The target was the DnaB-binding domain-containing DNA primase DnaG protein from Paracoccaceae, or possibly one domain of it. Its site combined helices and loops, with nonpolar patches set among many arginines and lysines.

Target sequence: MSTETDTTHDTTGREAVRELVLRPLAASGLQRTKGLTEAEHEAVLKRLADYLSYLSRPSLEALADQILASAGGPKRNQWPSELLVRQMAEALERRPFSEKPIVRSWLASVEGPRAEVAGYLVQLYRHLRQHQRPVLPYDLRQVQQQATDDRRRRRMIEERLRVEQASDEERRWLTSLIEDEALAREIVARGQITRERKAGEVAA

Starting design, an acidic minibinder of 71 residues: DEIDLSKLSSDQLEFLAFMLELLRYFKENGEDDDDDDGMSFDEEFDSMIVDFDDDEQEDLRYYMRRLERLV

Co-folded model of the target and the binder:
Amino acid sequence: MSTETDTTHDTTGREAVRELVLRPLAASGLQRTKGLTEAEHEAVLKRLADYLSYLSRPSLEALADQILASAGGPKRNQWPSELLVRQMAEALERRPFSEKPIVRSWLASVEGPRAEVAGYLVQLYRHLRQHQRPVLPYDLRQVQQQATDDRRRRRMIEERLRVEQASDEERRWLTSLIEDEALAREIVARGQITRERKAGEVAA
Amino acid sequence: DEIDLSKLSSDQLEFLAFMLELLRYFKENGEDDDDDDGMSFDEEFDSMIVDFDDDEQEDLRYYMRRLERLV
Repeated sequence: MSTETDTTHDTTGREAVRELVLRPLAASGLQRTKGLTEAEHEAVLKRLADYLSYLSRPSLEALADQILASAGGPKRNQWPSELLVRQMAEALERRPFSEKPIVRSWLASVEGPRAEVAGYLVQLYRHLRQHQRPVLPYDLRQVQQQATDDRRRRRMIEERLRVEQASDEERRWLTSLIEDEALAREIVARGQITRERKAGEVAA
Repeated sequence: DEIDLSKLSSDQLEFLAFMLELLRYFKENGEDDDDDDGMSFDEEFDSMIVDFDDDEQEDLRYYMRRLERLV
């Protein structure tokens, strides 16, 4: 029975993992991890394809070499543990999703799109990153006020940039805000995709 | 009532602690609320675990249910 697992929107990252890591290692004769059934190993590889999708193509190539060099068993042809592979990946590139689970989970929930539509998403992201506690009603009011203040400051800095009078600090502040917003939007978008996929699986 | 948490990752433990704090808020401020008027704790929890792998989600549901009894 077919499922909605074939998503074209996120396939570039997962396809790169398959192309640069999974297929080459299989071609090199790498075998399932000791002690796992074939089904269990396939589940590990599926999780790894998702987990590793953030890596650049050069990092995926380097990871494949490191996995092969770390292969276990008497013939050194067995996949290293899933944990070790994840650690190798993190050493190569910092995860864009390496934020604490509270930050990722809140933004991936229905709370993320609400913040995006209302215009306080980046402030919510920063609040969660800094405080790492549930966002209660009084916290939310402070987050929304910060969003109002930040919109004013952004307009002022953008005007100063237009006339080439923005300070280095002002430029860094704006760049940081834009970068944080992009990270937060990616978490929200991935959470939306996952929730929509699960809703489709129930309907099927 | 002993709950064995040794199978959970540090991320899962941190997440459960976070959700317990949220649960306590719901119980203190919404113990009499109409469950159908807004998002329940269970709905918030289910919405928030989507960022975890499917196996992790099942573990988190199992442990959260047991921990809810203690709060």

Every structure and outcome here was computed, so what is said about binding rests on prediction and not on measurement. Each step mutated the reference, meaning the best binder so far, and was compared with it. Mutations always belong to the binder, and residue numbers above 71 always belong to the target.

Step 1 changed Glu44 to His, Gln57 to Lys and Tyr62 to Glu, and the variant ranked far lower. It could not be placed reliably on the target. Glu44 had sat near the like-charged target Glu111, Gln57 in helix 3 had grazed Lys198, and Tyr62 had lacked a steady partner. Lys57 may have repelled Lys198, but the three effects could not be separated.

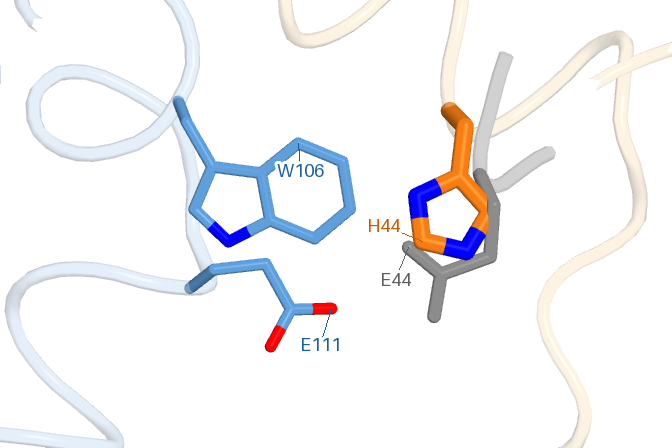
Glu44 to His near target Trp106 and Glu111, with the old side chain gray, the new one orange and target residues blue. These views use one predicted model apiece and draw its polar contacts as dashes; the text follows the consensus of the predictions, so the two can differ.

Step 2, Phe18 to Gln with Asp36 to Met, gave a predicted gain and became the reference. In helix 1, Phe18 had lain against target Ile102, Trp106, Gln132, Arg133 and Pro134. Glutamine kept Ile102 and Pro134 and added a hydrogen bond to the backbone of Gln132, which a phenyl ring cannot supply. That bond plausibly outweighed the loss of binder Glu21's salt bridge to Arg133. Loop position 36 made no steady contact in either form, although a contribution was not excluded.

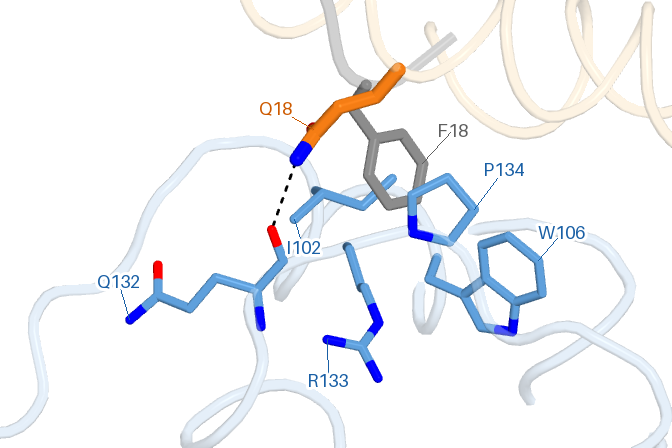
Phe18 to Gln among target Ile102, Trp106, Gln132, Arg133 and Pro134.

In step 3, Asp37 to Ser and Ser47 to Asp had a negative predicted effect. Loop residue 37 remained marginal, and Asp47 in helix 2 kept serine's hydrogen bond to the backbone of target Val110. Nearby, however, binder Met39, Glu44 and Met48 lost their packing against Val110, Glu111 and Ser109, respectively. The larger, charged aspartate may have disturbed its neighbours.

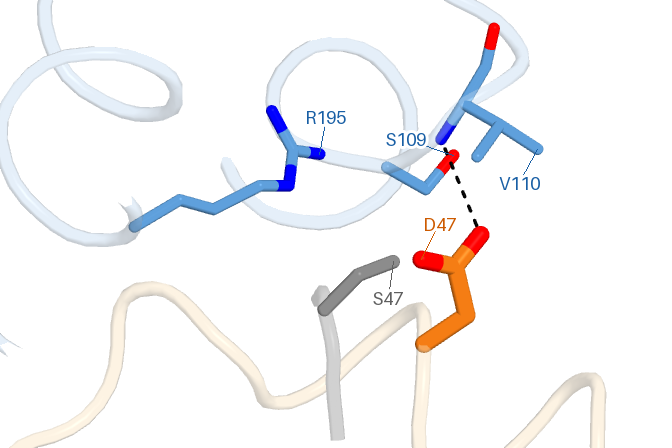
Ser47 to Asp beside target Ser109, Val110 and Arg195.

Step 4 combined Gln18 to Arg, Tyr25 to Phe and Glu31 to Leu, and was far inferior by the score. No dependable complex emerged. Arginine put a positive charge near target Arg133 in place of the hydrogen-bonding amide, while residue 25, which had rested on Leu136 and Pro137, lost its hydroxyl. Either could have mattered, whereas Glu31 had made no lasting contact.

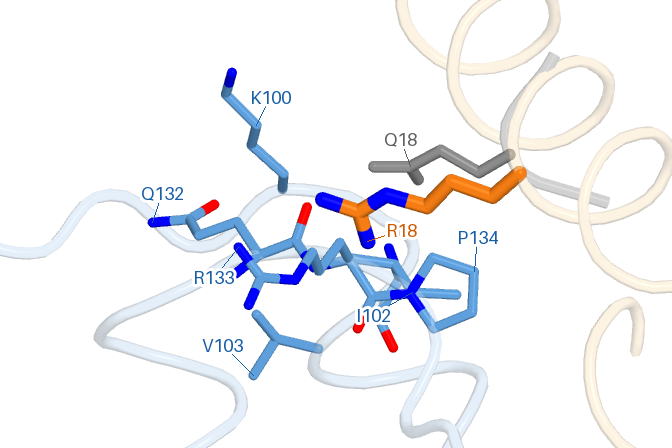
Gln18 to Arg, overlaid on the earlier pose, near target Ile102, Gln132, Arg133 and Pro134.

With Ser40 to Thr and Ser47 to Asp in step 5, the modelled interface deteriorated. Loop residue 40 had no regular partner before or after. Asp47 gained a salt bridge to target Arg195, but the binder shifted, and Met39 and Glu44 again lost their packing. The repetition suggested that aspartate fitted position 47 poorly, even when it found a complementary charge.

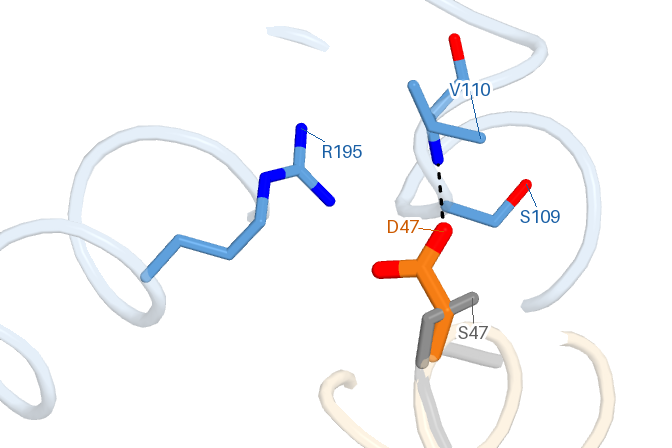
Ser47 to Asp near target Ser109, Val110 and Arg195, with the old binder overlaid on the new pose.

Step 6 made Tyr25 to Met and Glu44 to Asp, for a predicted loss. Methionine in helix 1 reached target Leu136 but not Pro137, a ring well suited to an aromatic partner. Asp44 left a negative charge beside Glu111. The binder also moved, with its Glu43 replacing Met39 against Val110.

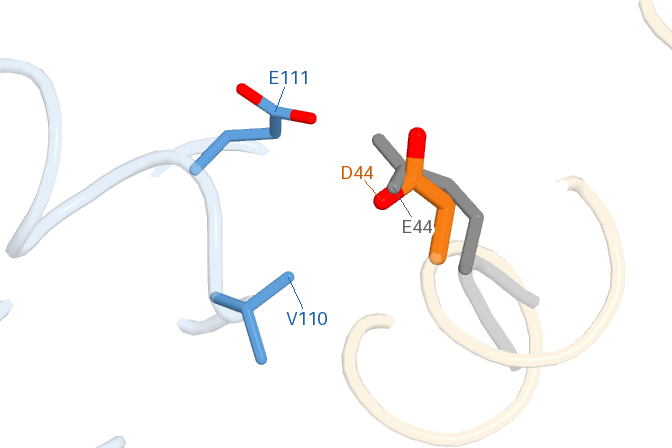
Glu44 to Asp near target Val110 and Glu111, with the old binder overlaid on the new pose.

Phe15 to Tyr and Tyr25 to Phe, in step 7, ranked much lower. The binding geometry became uncertain. Phe15 in helix 1 had packed against target Ile102 and Ser105, and Tyr25 against Leu136 and Pro137. Both variants carrying Phe25 had now fared badly, but the contacts did not explain why a hydroxyl should matter so much.

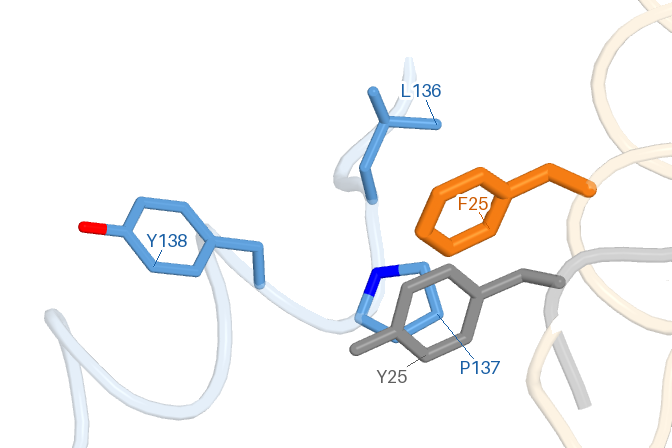
Tyr25 to Phe beside target Leu136, Pro137 and Tyr138.

Step 8 introduced Tyr25 to Asp, Glu31 to Met and Asp51 to Glu, and the predicted effect was negative. Loop residue Glu51 preserved the salt bridge to target Arg104 and added contact with Ser105. Asp25, however, lost Pro137, which Met31 only brushed. As with methionine, poorer coverage of that proline was a plausible cost.

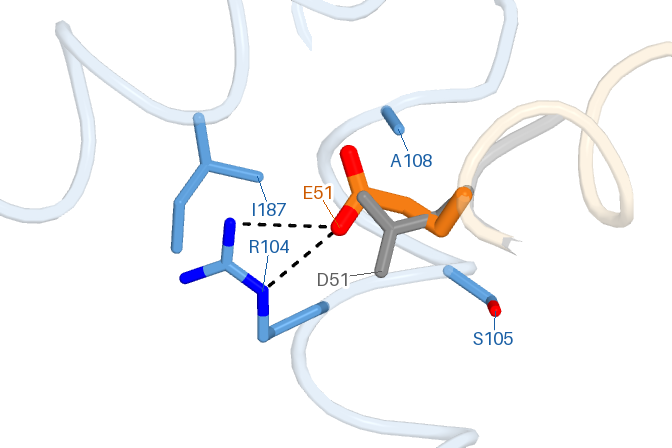
Asp51 to Glu near target Arg104, Ser105, Ala108 and Ile187.

In step 9, Asp11 to Gln and Phe15 to Leu brought a large predicted loss. These helix 1 residues had covered target Pro101, Ile102 and Ser105, and the variant had no trustworthy placement. Removing an acid near a basic surface, or shrinking the side chain at 15, may have loosened this end of the helix.

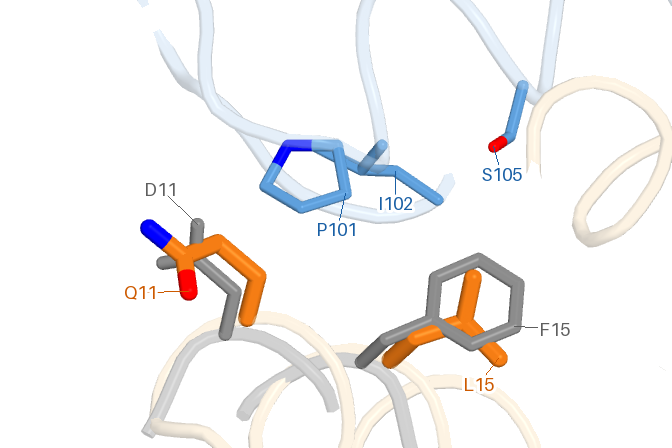
Phe15 to Leu and Asp11 to Gln, overlaid on the earlier pose, near target Pro101, Ile102 and Ser105.

Step 10 tried Glu14 to Arg, Phe15 to Leu and Met48 to Phe, and the modelled interface deteriorated sharply. No reliable arrangement remained to inspect. Glu14 had formed a salt bridge with target Lys100, so reversing its charge probably introduced repulsion. A rigid ring at 48 might also have crowded Ser105, Trp106 and Ser109, where methionine had fitted.

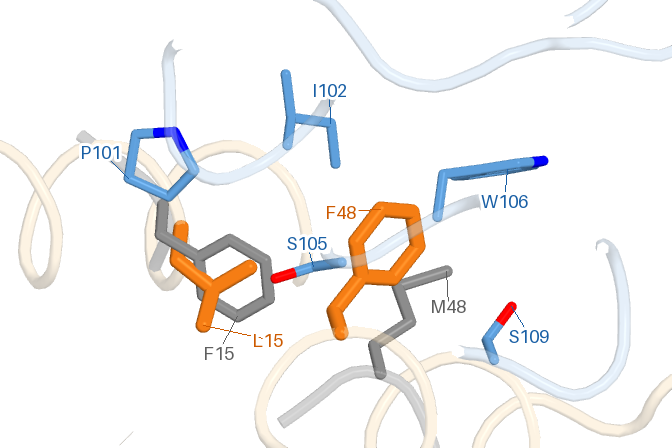
Met48 to Phe and Phe15 to Leu, overlaid on the earlier pose, near target Ile102, Ser105, Trp106 and Ser109.

Step 11 brought Met48 to Leu, Phe52 to Trp and Asp53 to Glu; the variant ranked higher, and all three were carried forward. Leu48 in helix 2 retained target Trp106 and Ser109 but released Ser105. In the following loop, Trp52 stayed on Pro101 and added a hydrogen bond to Ser105, as its indole NH allows. Glu53 had no steady partner. Elsewhere, binder Glu21 and Asp35 gained salt bridges to Arg133 and Arg141, so the benefit could not be assigned to one mutation.

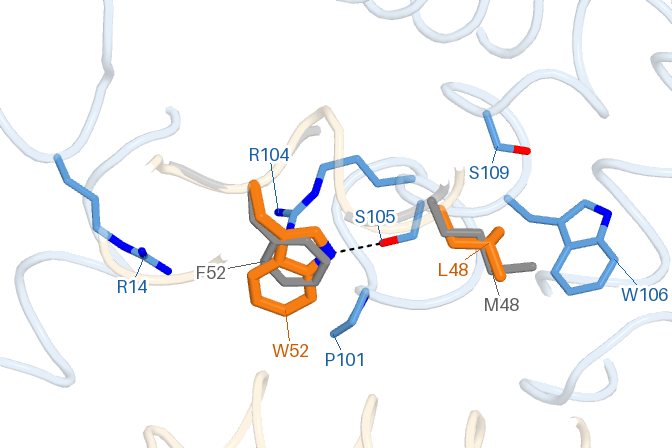
Met48 to Leu and Phe52 to Trp near target Pro101, Ser105, Trp106 and Ser109, with the old binder overlaid on the new pose.

Trp52 to Tyr with Glu53 to Met, in step 12, was far inferior by the score. Tyrosine only skimmed target Pro101 and Ser105, without the hydrogen bond, and binder Asp51 lost a salt bridge to Arg190. Because residue 53 still made no lasting contact, losing the indole was the likelier cause.

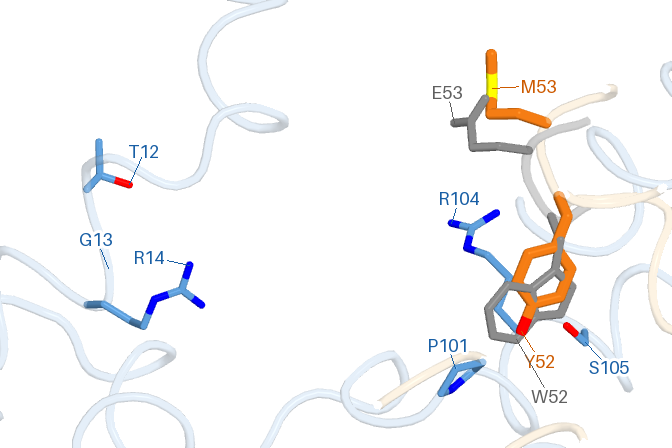
Trp52 to Tyr and Glu53 to Met near target Pro101, Arg104 and Ser105.

Step 13 paired Glu44 to His with Val50 to Ile, and the modelled interface improved, giving a new reference. Isoleucine in helix 2 kept valine's contacts with target Thr194, Arg195 and Lys198 and, being one carbon larger, also reached Ala108. His44 hardly met Glu111 but removed the pairing of like charges. Both may have helped. His44 had also appeared in step 1, a reminder that a poor combination does not condemn each of its members.

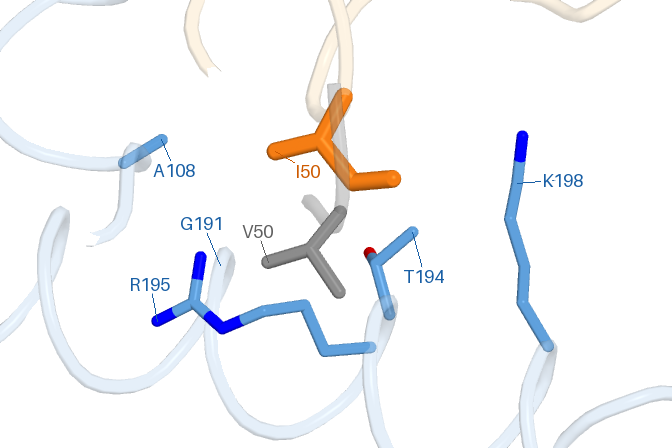
Val50 to Ile among target Ala108, Thr194, Arg195 and Lys198.

In step 14, Phe15 to Glu and Gln18 to Trp left the ranking essentially unchanged, and the reference was retained. Glu15 exchanged packing on target Pro101 and Ser105 for a hydrogen bond to Ser105. Trp18 gave up the bond to Gln132 but spread across Ile102, Ser105, Trp106 and Pro134. Aromatic bulk gained at 18 may have compensated for that lost one helical turn away.

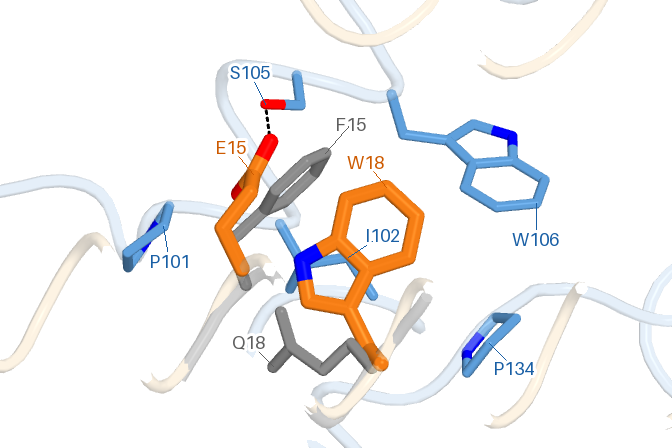
Gln18 to Trp and Phe15 to Glu near target Ile102, Ser105, Trp106 and Pro134, with the old binder overlaid on the new pose.

Step 15, Phe15 to His and Leu22 to Phe, had a strongly negative predicted effect. The binder's position became unreliable. Histidine offered less nonpolar surface to target Pro101, with no added bulk at 18, and phenylalanine may have been too large where Leu22 had met Pro134.

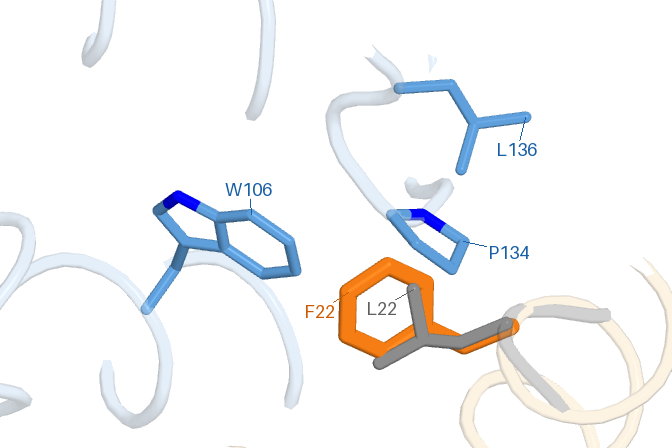
Leu22 to Phe, overlaid on the earlier pose, near target Trp106, Pro134 and Leu136.

Step 16 changed Leu48 to Val and Glu53 to Leu, and the design ranked far lower. No convincing complex was predicted. The shorter, beta-branched valine may have failed to reach target Trp106 and Ser109, and it suits helices less well. Glu53 had no steady contact, yet both of its nonpolar replacements accompanied large losses, so it could not be dismissed.

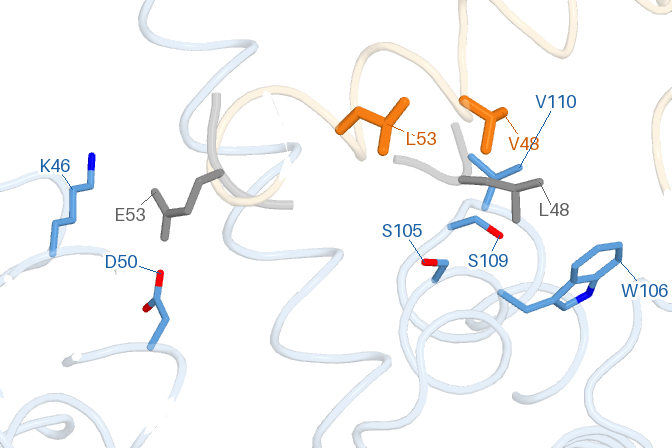
Leu48 to Val and Glu53 to Leu, overlaid on the earlier pose, with target Ser105, Trp106, Ser109 and Val110.

The best design came from step 13. It carried Phe18 to Gln, Asp36 to Met, Glu44 to His, Met48 to Leu, Val50 to Ile, Phe52 to Trp and Asp53 to Glu. It ranked far above the start, and its interface was predicted with confidence.

Final sequence: DEIDLSKLSSDQLEFLAQMLELLRYFKENGEDDDDMDGMSFDEHFDSLIIDWEDDEQEDLRYYMRRLERLV

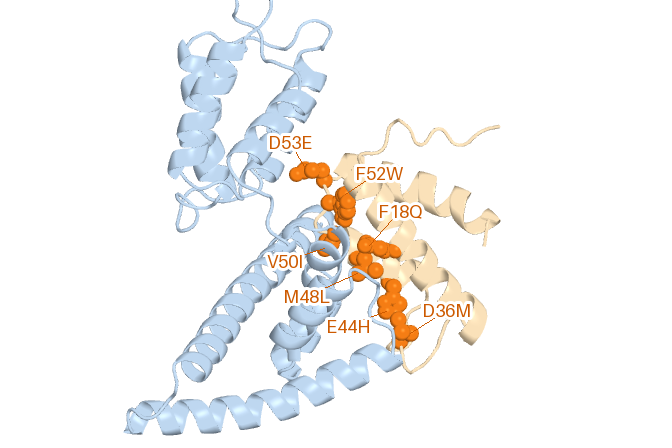
The final complex, with the target pale blue, the binder pale orange and side chains that differ from the start as orange spheres.

Overall, the predictions favored close packing combined with well-placed hydrogen bonds. In binder helix 1, that meant Phe15 on target Pro101 and Ser105, an amide at 18 for the Gln132 backbone, Leu22 on Pro134, and Tyr25 across Leu136 and Pro137. In and after helix 2, it meant a small serine at 47 for the Val110 backbone, leucine at 48 against Trp106, isoleucine at 50 reaching Ala108, and tryptophan at 52 spanning Pro101 and Ser105. Around these, binder acids at 11, 14, 37, 51 and 54 paired with the target's arginines and lysines.

The predictions disfavored aspartate at 47, arginine at 14 or 18, valine or phenylalanine at 48, replacement of Tyr25 or Trp52, and replacement of Phe15 without compensation nearby. They also leaned against an acid at 44, beside target Glu111. Since the mutations always came in groups, each of these preferences remained an inference.